# Supplementary Note: A Nanobody Interface on an AraC/XylS-Type Domain from *Chryseobacterium*

The binder covered a patch of the target formed by several helices and the loops beside them, in which greasy side chains lay among small polar ones and a few acidic ones. The target was an HTH araC/xylS-type domain-containing protein from *Chryseobacterium*; domains of this family typically bind DNA. The binder was a nanobody, a single antibody domain that makes contact mainly through three loops, CDR1 to CDR3. Residues are numbered sequentially along each chain as shown.

Target sequence: MFNEIRDIVEDKAYYKDVGFTISQLSNILKSNNLYISKAIKLNGFSNFSHYLNTCRIENVKKLLQENDISKVTLMYIYTESGFSNQSTFNRVFKQIEGVTPSEYLTNLNIEE

Starting binder sequence: EVQLVESGGGLVQAGGSLRLSCVASGIDFDDAYLAWYRQPPGNERDWVATIYKTTTKYADSVKGRFTVSRDNAKNTLYLQMNSLEPEDTATYYCWDWLDNIWGQGTLVTVSS

In silico complex, binder last:
């Protein structure tokens, strides 16, 4: 089950859809929210929101590494990754990474 | 309202020094990821220096000659430019990454 969830959310990039829900995922997989939630929890995530946001933050980190940050805005990067506003993005980034986006970027540039 | 205002540009002879200032308003200055860029006549903006808290990084072309610093009490970013060369002639911009805000720029002209 989780390999099918990963295919939809990660490989087909449904995490980029701001409004993507566990019910939409259930409909695509012809399953139900309870079964999908169980599969997500068995694979190390607290819930669907935690899994979805982890995928989004991984894409943010990828885009920060791949782009010239003076030419590709932070707003574009978090919007492209499925976040609708910077306040939510900043909170989720720190929850998942343990550091702010500025701290992350600073540490990334030092290691280069 | 977020605003960055540069000052301190002017005409200087090769080997001379200038100190640029960038006064910020409307930002969380203590946590700001800030940089200096410069745009030589007829060219694109080039990165000069970055500062986040106490961590600094410099472009190879300015290492040992330029120093970026900040005064959090005055919400002010500085660029001390020593041993200036004609190749340093450019409009100098300060930049706030989180807010994607640029100053209007200050022109530095280095004569031979």
């Amino acid at each position: 089950m989780f390999n099918e969830i990963r295919d939809i959310v990660e490989d087909k990039a449904y995490y980029k859809d701001v409004g993507f829900t566990i019910s939409q995922l259930s409909n695509i997989l012809k399953s139900n929210n309870l079964y999908i939630s169980k599969a997500i929890k068995l694979n190390g995530f607290s819930n669907f929101s935690h899994y979805l946001n982890t995928c989004r933050i991984e894409n943010v980190k990828k885009l920060l590494q791949e782009n010239d940050i003076s030419k590709v805005t932070l707003m574009y990067i978090y919007t492209e990754s499925g976040f609708s506003n910077q306040s939510t993005f900043n909170r989720v980034f720190k929850q998942i990474e343990g550091v702010t986006p500025s701290e992350y970027l600073t540490n990334l540039n030092i290691e280069e | 309202e977020v605003q960055l205002v540069e000052s301190g540009g002017g005409l200087v002879q090769a080997g001379g020094s200038l100190r640029l200032s960038c006064v910020a308003s409307g930002i969380d200055f203590d946590d700001a990821y800030l940089a200096w860029y410069r745009q030589p006549p007829g060219n694109e903006r080039d990165w000069v220096a970055t500062i986040y808290k106490t961590t600094t990084k410099y472009a190879d072309s300015v290492k040992g000659r330029f120093t970026v610093s900040r005064d959090n009490a005055k919400n002010t970013l500085y660029l001390q430019m020593n041993s200036l060369e004609p190749e340093d002639t450019a409009t100098y911009y300060c930049w706030d990454w989180l807010d994607n805000i640029w100053g209007q720029g200050t022109l530095v002209t280095v004569s031979s």

In the starting model, the binder's Trp97 (CDR3) lay against the target's Leu64, Ile69, Leu74, Pro101, Ser102 and Leu105. Tyr33 (CDR1) and Tyr52 and Thr55 (CDR2) covered the helix containing Thr106, and Trp95 (CDR3) sat over Ile69 and Ser70. Structures and outcomes alike were computed, not measured. Each variant was compared with the parent sequence, meaning the best design up to that point.

## 1. Lys57Arg

Lys57, in the binder's CDR2, packed against the target's Asn109, and its side chain hydrogen-bonded to the backbone there. The replacement was arginine. Next to the parent sequence, the Lys57Arg variant was predicted to bind the target better, and it became the new parent sequence. Arg57 still packed on Asn109 and gained a modelled salt bridge with the target's Glu112. The added charge pairing probably outweighed the lost hydrogen bond.

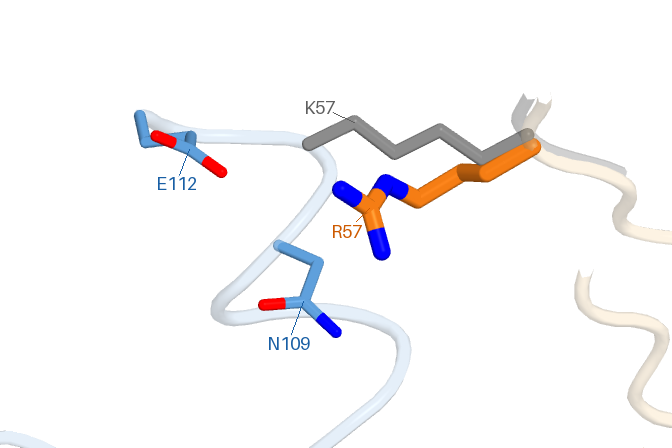
Close-up of Lys57Arg with the target's Asn109 and Glu112; the old side chain is gray, the new one orange and the target's residues blue. In every panel, a dashed line is a polar contact in that particular model; a bond that most other predictions lack is treated as absent in the text.

## 2. Leu98Tyr

Leu98, in CDR3, hydrogen-bonded through its backbone to the target's Gln86. Tyrosine took its place. The interaction between the target and the Leu98Tyr variant was predicted to suffer greatly, so the parent sequence stayed as it was. The model gave no trustworthy placement, leaving no new contacts to read. A bulky aromatic ring may have been too large for this spot.

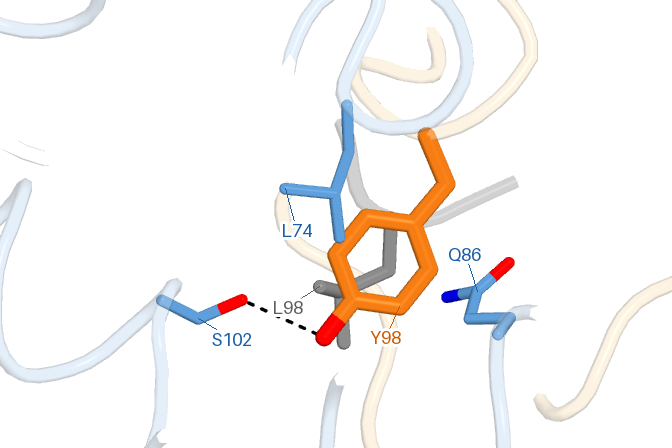
Close-up of Leu98Tyr with the target's Leu74, Gln86 and Ser102.

## 3. Asp31Asn/Tyr52Val

Asp31, in CDR1, made only marginal contact with the target's Ser102, while Tyr52, in CDR2, packed on Ser102, Glu103 and Thr106. The replacements were asparagine and valine. The Asp31Asn/Tyr52Val form of the binder was predicted to grip the target far less tightly, and it was not carried forward. Its pose was too uncertain to show contacts. Valine is smaller than tyrosine and cannot hydrogen-bond through its side chain, which may have contributed, but the two effects cannot be separated.

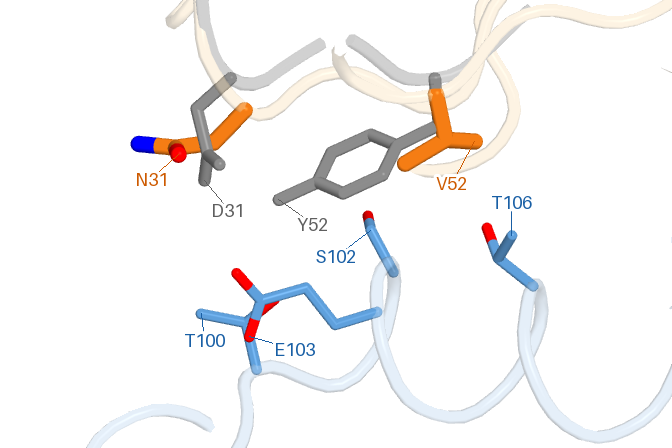
Close-up of Asp31Asn and Tyr52Val with the target's Thr100, Ser102, Glu103 and Thr106.

## 4. Tyr33Phe/Thr55Tyr

Tyr33, in CDR1, packed on the target's Ser102, Leu105 and Thr106 and hydrogen-bonded to Asn109. Thr55, in CDR2, packed on Thr106 and Ile110. Phenylalanine and tyrosine replaced them. Next to the parent sequence, the Tyr33Phe/Thr55Tyr variant was predicted to bind the target much worse, and the parent was retained. No reliable interface emerged. Phenylalanine lacks the hydroxyl of tyrosine and tyrosine is far bulkier than threonine; either change could have been responsible.

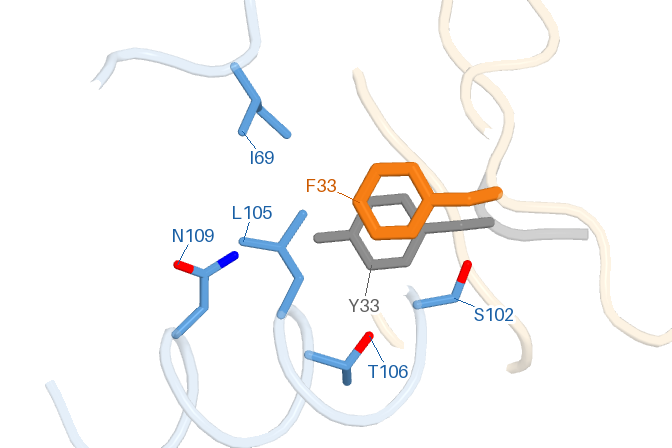
Close-up of Tyr33Phe with the target's Ile69, Ser102, Leu105, Thr106 and Asn109.

## 5. Asp31Glu/Tyr33His

The same Tyr33 contacts were at stake here, together with Asp31's slight touch on the target's Ser102. Glutamate replaced the aspartate and histidine the tyrosine. The interaction between the target and the Asp31Glu/Tyr33His variant was predicted to suffer greatly, leaving the parent sequence in place. The new contacts could not be modelled with confidence. Histidine offers a smaller, more polar ring than tyrosine, a possible cause, though the longer acid at position 31 was not tested separately.

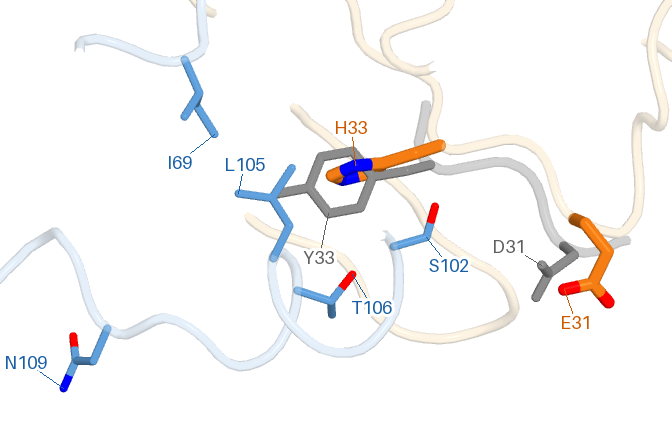
Close-up of Asp31Glu and Tyr33His with the target's Ile69, Ser102, Leu105, Thr106 and Asn109.

## 6. Tyr52Thr/Trp95Met

Tyr52 packed on the target's Ser102, Glu103 and Thr106; Trp95, in CDR3, packed on Ile69 and Ser70. Threonine and methionine were the replacements. The Tyr52Thr/Trp95Met form of the binder was predicted to grip the target far less tightly, and the parent was kept. The model did not settle on a dependable pose. Both replacements removed aromatic surface, which may have weakened packing, but the pair does not show which loss mattered more.

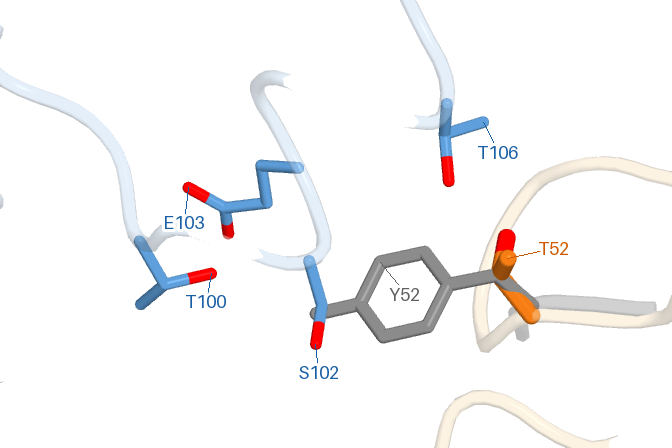
Close-up of Tyr52Thr, laid onto the earlier design's pose, with the target's Thr100, Ser102, Glu103 and Thr106.

## 7. Tyr52Gln/Leu98Met

Tyr52 again contributed packing on the target's Ser102, Glu103 and Thr106, and Leu98 its backbone hydrogen bond to Gln86. Glutamine and methionine replaced them. Next to the parent sequence, the Tyr52Gln/Leu98Met variant was predicted to bind the target better, and it became the new parent sequence. Gln52 kept the packing and added a hydrogen bond to Thr106. Met98 kept the backbone bond and packed on Leu74, Gln86 and Pro101. Elsewhere, Asp31 now packed on and hydrogen-bonded to Thr100, Tyr33 reached Ile69, and the binder's Trp102 lost its contact with Ser70. The new polar and greasy contacts plausibly both helped, but neither replacement can be credited alone.

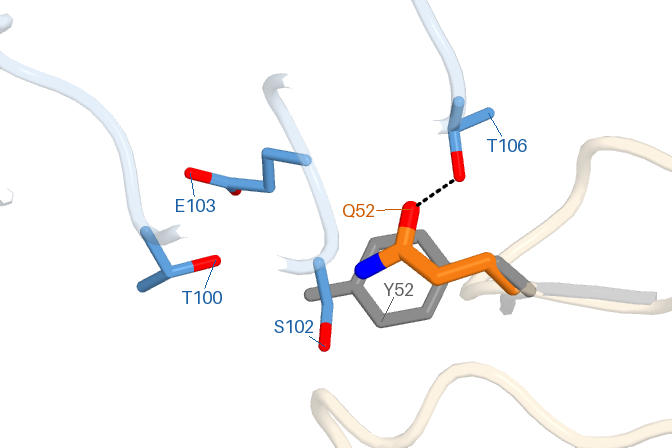
Close-up of Tyr52Gln with the target's Thr100, Ser102, Glu103 and Thr106.

## 8. Asp31Gln

In the updated parent, Asp31 packed on and hydrogen-bonded to the target's Thr100, although its negative charge lay close to that of Glu103. Glutamine was the sole replacement. The interaction between the target and the Asp31Gln variant was predicted to suffer greatly, so the parent sequence remained. No confident contacts were available. Relieving the like charges evidently did not compensate in the prediction; the longer, neutral side chain may not have replaced aspartate's contact with Thr100.

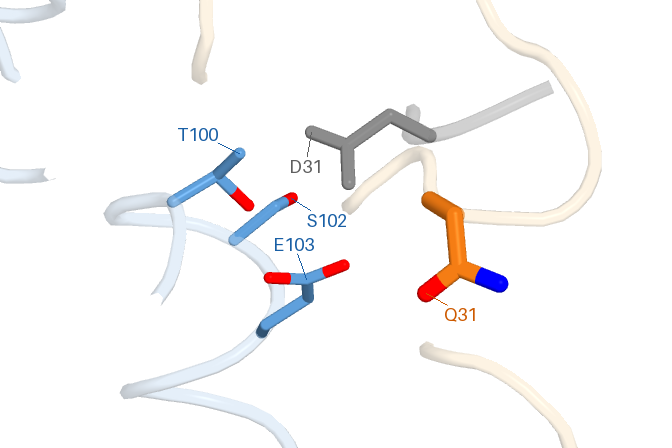
Close-up of Asp31Gln with the target's Thr100, Ser102 and Glu103.

## 9. Arg57Ser

Arg57 packed on the target's Asn109 in this parent; its earlier salt bridge with Glu112 was no longer seen. Serine replaced it. The Arg57Ser form of the binder was predicted to grip the target far less tightly, and the parent was unchanged. Ser57 only grazed Asn109. The likely reason is its short, uncharged side chain, which left little to pack with.

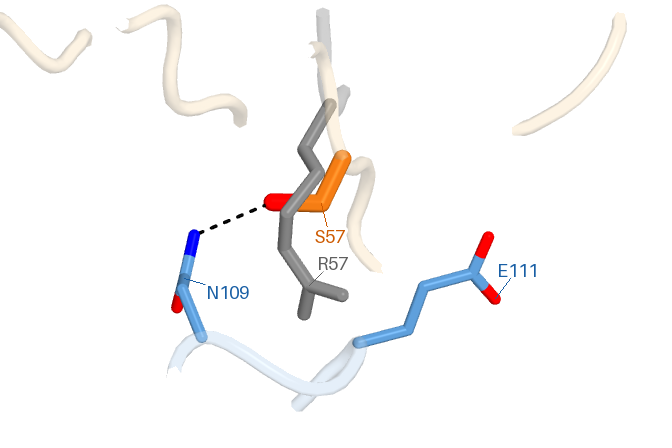
Close-up of Arg57Ser with the target's Asn109 and Glu111.

## 10. Asp31His

Asp31's packing and hydrogen bond to the target's Thr100 were tested again, this time with histidine. Next to the parent sequence, the Asp31His variant was predicted to bind the target much worse, and it was set aside. Its placement was unreliable. Histidine is bulkier than aspartate and lacks its negative charge, so it may not have suited the site near Thr100.

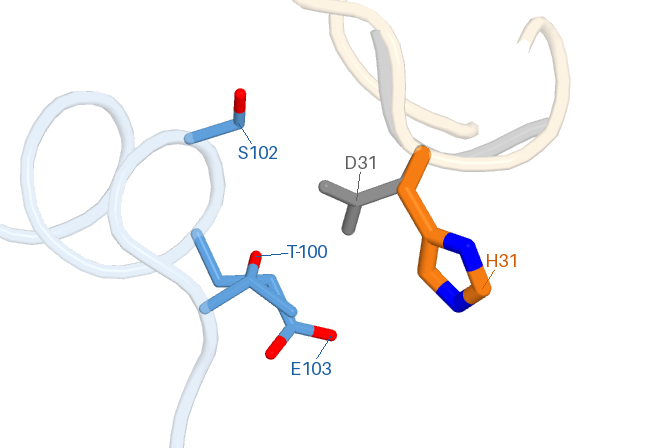
Close-up of Asp31His, laid onto the earlier design's pose, with the target's Thr100, Ser102 and Glu103.

## 11. Tyr33Phe/Asp99Asn

Tyr33 now packed on the target's Ile69, Leu105 and Thr106 and hydrogen-bonded to Asn109. Asp99, in CDR3, lay at the edge of contact with Gln86. Phenylalanine and asparagine replaced them. The interaction between the target and the Tyr33Phe/Asp99Asn variant was predicted to suffer greatly, and the parent stood. No interface could be read with confidence. Loss of the tyrosine hydroxyl is a plausible contributor, but the change at position 99 leaves this unproven.

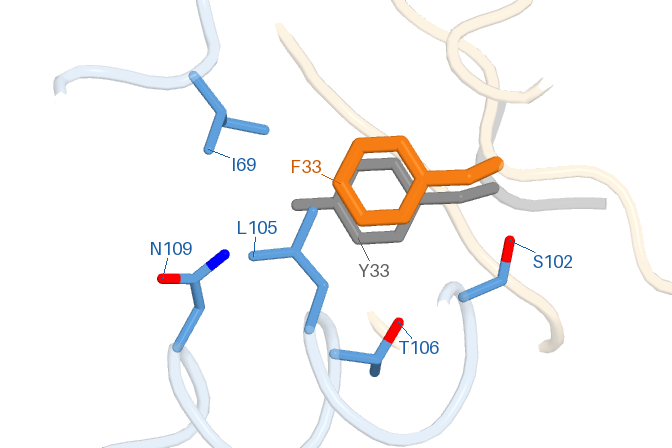
Close-up of Tyr33Phe with the target's Ile69, Ser102, Leu105, Thr106 and Asn109.

## 12. Tyr33Met

Methionine replaced Tyr33 alone, putting the same packing and the hydrogen bond to the target's Asn109 at stake. The Tyr33Met form of the binder was predicted to grip the target far less tightly, and the parent sequence was kept. The pose was not dependable. Methionine is greasy but has neither an aromatic ring nor a hydroxyl, so it probably could not stand in for tyrosine.

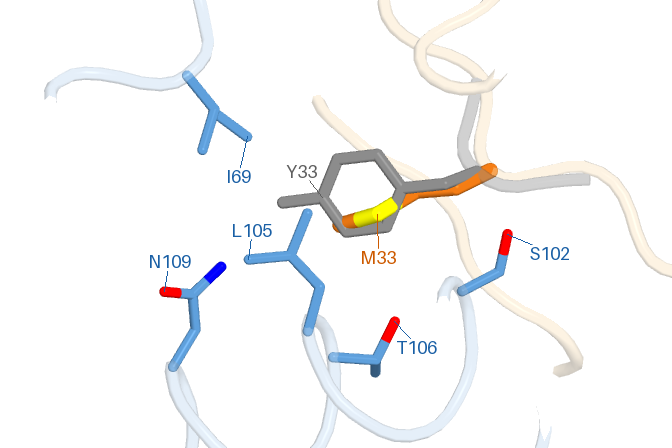
Close-up of Tyr33Met, laid onto the earlier design's pose, with the target's Ile69, Ser102, Leu105, Thr106 and Asn109.

## 13. Ala32Ile/Tyr33Arg

Ala32, in CDR1, lightly touched the target's Ser102, beside the more extensive contacts of Tyr33. Isoleucine and arginine replaced them. Next to the parent sequence, the Ala32Ile/Tyr33Arg variant was predicted to bind the target much worse, and it was not adopted. The model offered no clear contacts. Arginine put a charge where an aromatic ring had packed partly on greasy residues, a likely problem, though the bulkier residue 32 may also have interfered.

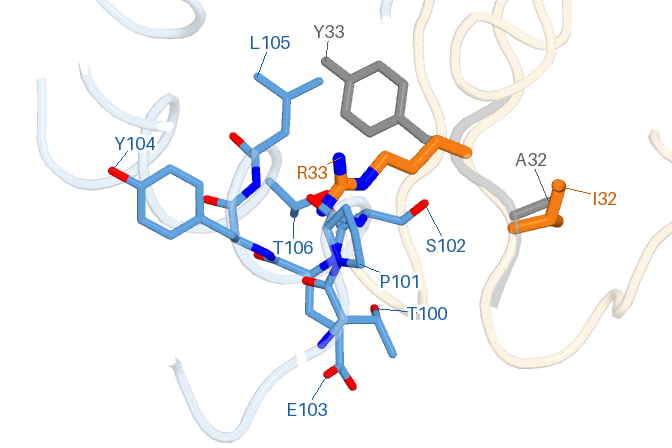
Close-up of Ala32Ile and Tyr33Arg, laid onto the earlier design's pose, with the target's Thr100, Pro101, Ser102, Glu103, Tyr104, Leu105 and Thr106.

## 14. Asp31Gly/Ala32Leu

Asp31 held the target's Thr100, and Ala32 sat lightly by Ser102. Glycine and leucine were the replacements. The interaction between the target and the Asp31Gly/Ala32Leu variant was predicted to suffer greatly, so the parent persisted. Contacts could not be assigned. Glycine has no side chain with which to hold Thr100, but the larger leucine could equally have disturbed the fit.

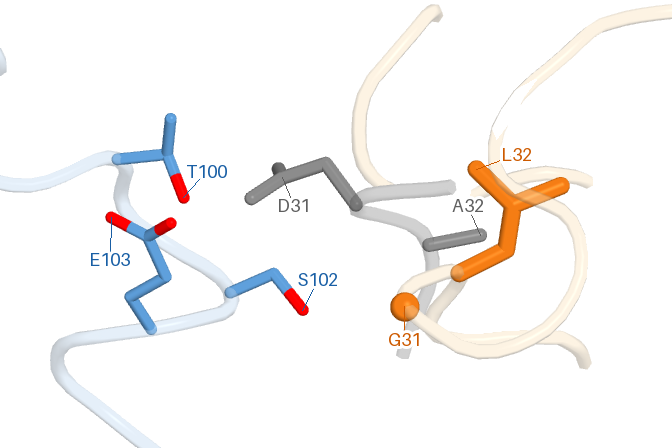
Close-up of Asp31Gly and Ala32Leu with the target's Thr100, Ser102 and Glu103.

## 15. Asp31Ser/Asn100Asp

Alongside Asp31 and its contacts with the target's Thr100, this variant altered Asn100, a CDR3 residue packed on Thr73. Serine and aspartate replaced them. The Asp31Ser/Asn100Asp form of the binder was predicted to grip the target far less tightly, and the parent sequence was retained. No firm pose was obtained. Serine is shorter than aspartate and uncharged, which may have cost the Thr100 contact; the effect of the new charge at position 100 remains unknown.

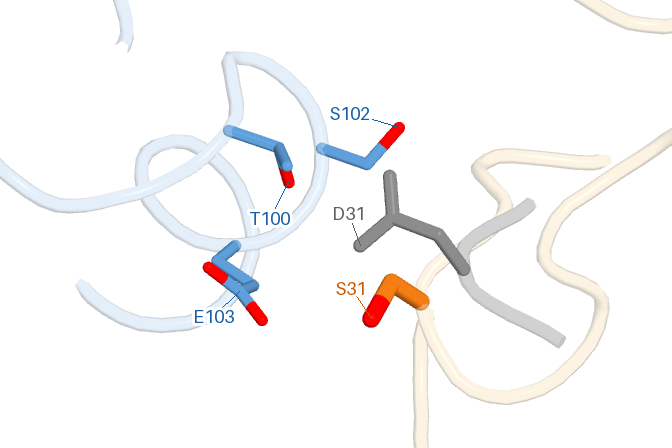
Close-up of Asp31Ser with the target's Thr100, Ser102 and Glu103.

## 16. Arg57His

Arg57, packed on the target's Asn109, was exchanged for histidine. Next to the parent sequence, the Arg57His variant was predicted to bind the target much worse, and the parent was left unaltered. Its contacts were unresolved. Histidine is shorter than arginine and usually carries little positive charge, so it may have lacked the reach or charge suited to this site.

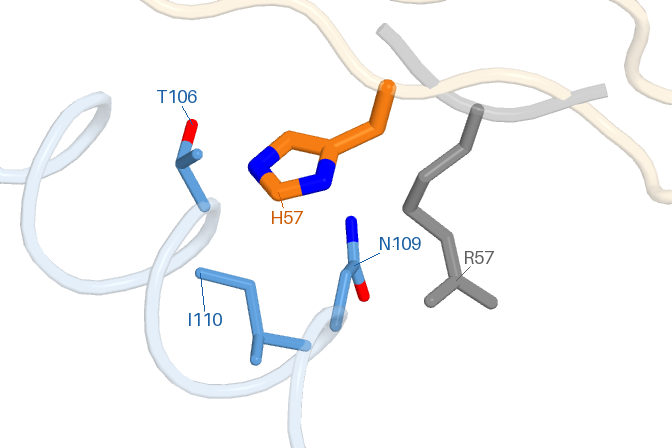
Close-up of Arg57His with the target's Thr106, Asn109 and Ile110.

## 17. Asp31Asn/Asn100Pro

Asp31 again contacted the target's Thr100 and Asn100 packed on Thr73. Asparagine and proline replaced them. The interaction between the target and the Asp31Asn/Asn100Pro variant was predicted to suffer greatly, and it was not carried forward. The interface could not be modelled reliably. Proline's rigid ring may have altered the CDR3 loop, while asparagine removed the charge at position 31; the contacts do not show which mattered.

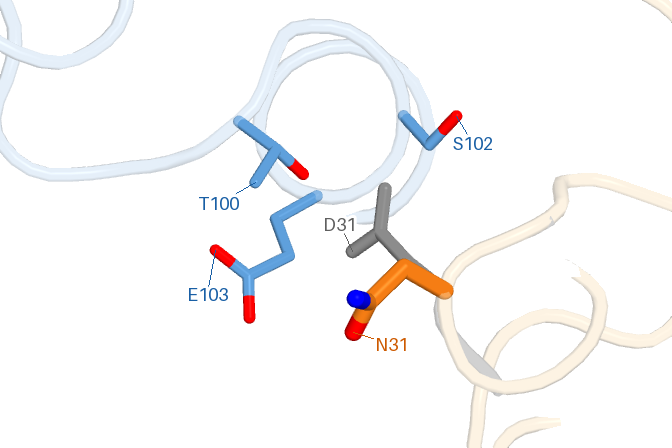
Close-up of Asp31Asn, laid onto the earlier design's pose, with the target's Thr100, Ser102 and Glu103.

## Overall best design

The best design overall was the Tyr52Gln/Leu98Met variant, which also carried Lys57Arg. It was predicted to bind better than the starting design, with moderate confidence in its modelled interface.

Final binder sequence: EVQLVESGGGLVQAGGSLRLSCVASGIDFDDAYLAWYRQPPGNERDWVATIQKTTTRYADSVKGRFTVSRDNAKNTLYLQMNSLEPEDTATYYCWDWMDNIWGQGTLVTVSS

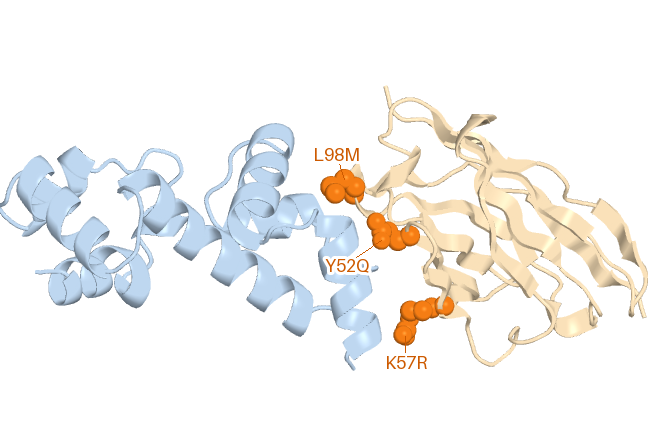
The whole final complex, with the target in pale blue, the binder in pale orange and the side chains that differ from the start as orange spheres.

## What this target wants from a binder

The predictions favored a mixed interface. Trp97 formed its greasy center against the target's Leu64, Ile69, Leu74 and Leu105, although it was never varied. Trp95 added aromatic packing on Ile69 and Ser70; its only replacement, methionine, failed alongside another change.

Position 33 favored tyrosine, which combined an aromatic ring with a hydrogen bond to the target's Asn109. Methionine alone was predicted to be much worse; phenylalanine, histidine and arginine also fell short, but only in pairs. Position 31 favored aspartate beside Thr100, despite the nearby Glu103. Glutamine and histidine each failed alone, while asparagine, glutamate, glycine and serine failed in company.

Position 57 favored a long, positively charged side chain near Asn109: arginine surpassed lysine, and serine and histidine fell far behind. At position 52, glutamine was favored for packing and hydrogen bonding around Thr106, while at position 98 methionine was favored for packing near Leu74 and Pro101. Those two gains came together and cannot be divided. Tyrosine at position 98 is best avoided, as are valine and threonine at position 52, with less certainty because each was tested beside another change.

Larger residues at positions 32 and 55, and aspartate or proline at position 100, also appeared only in unsuccessful pairs. The predictions favor caution there, not a firm rule.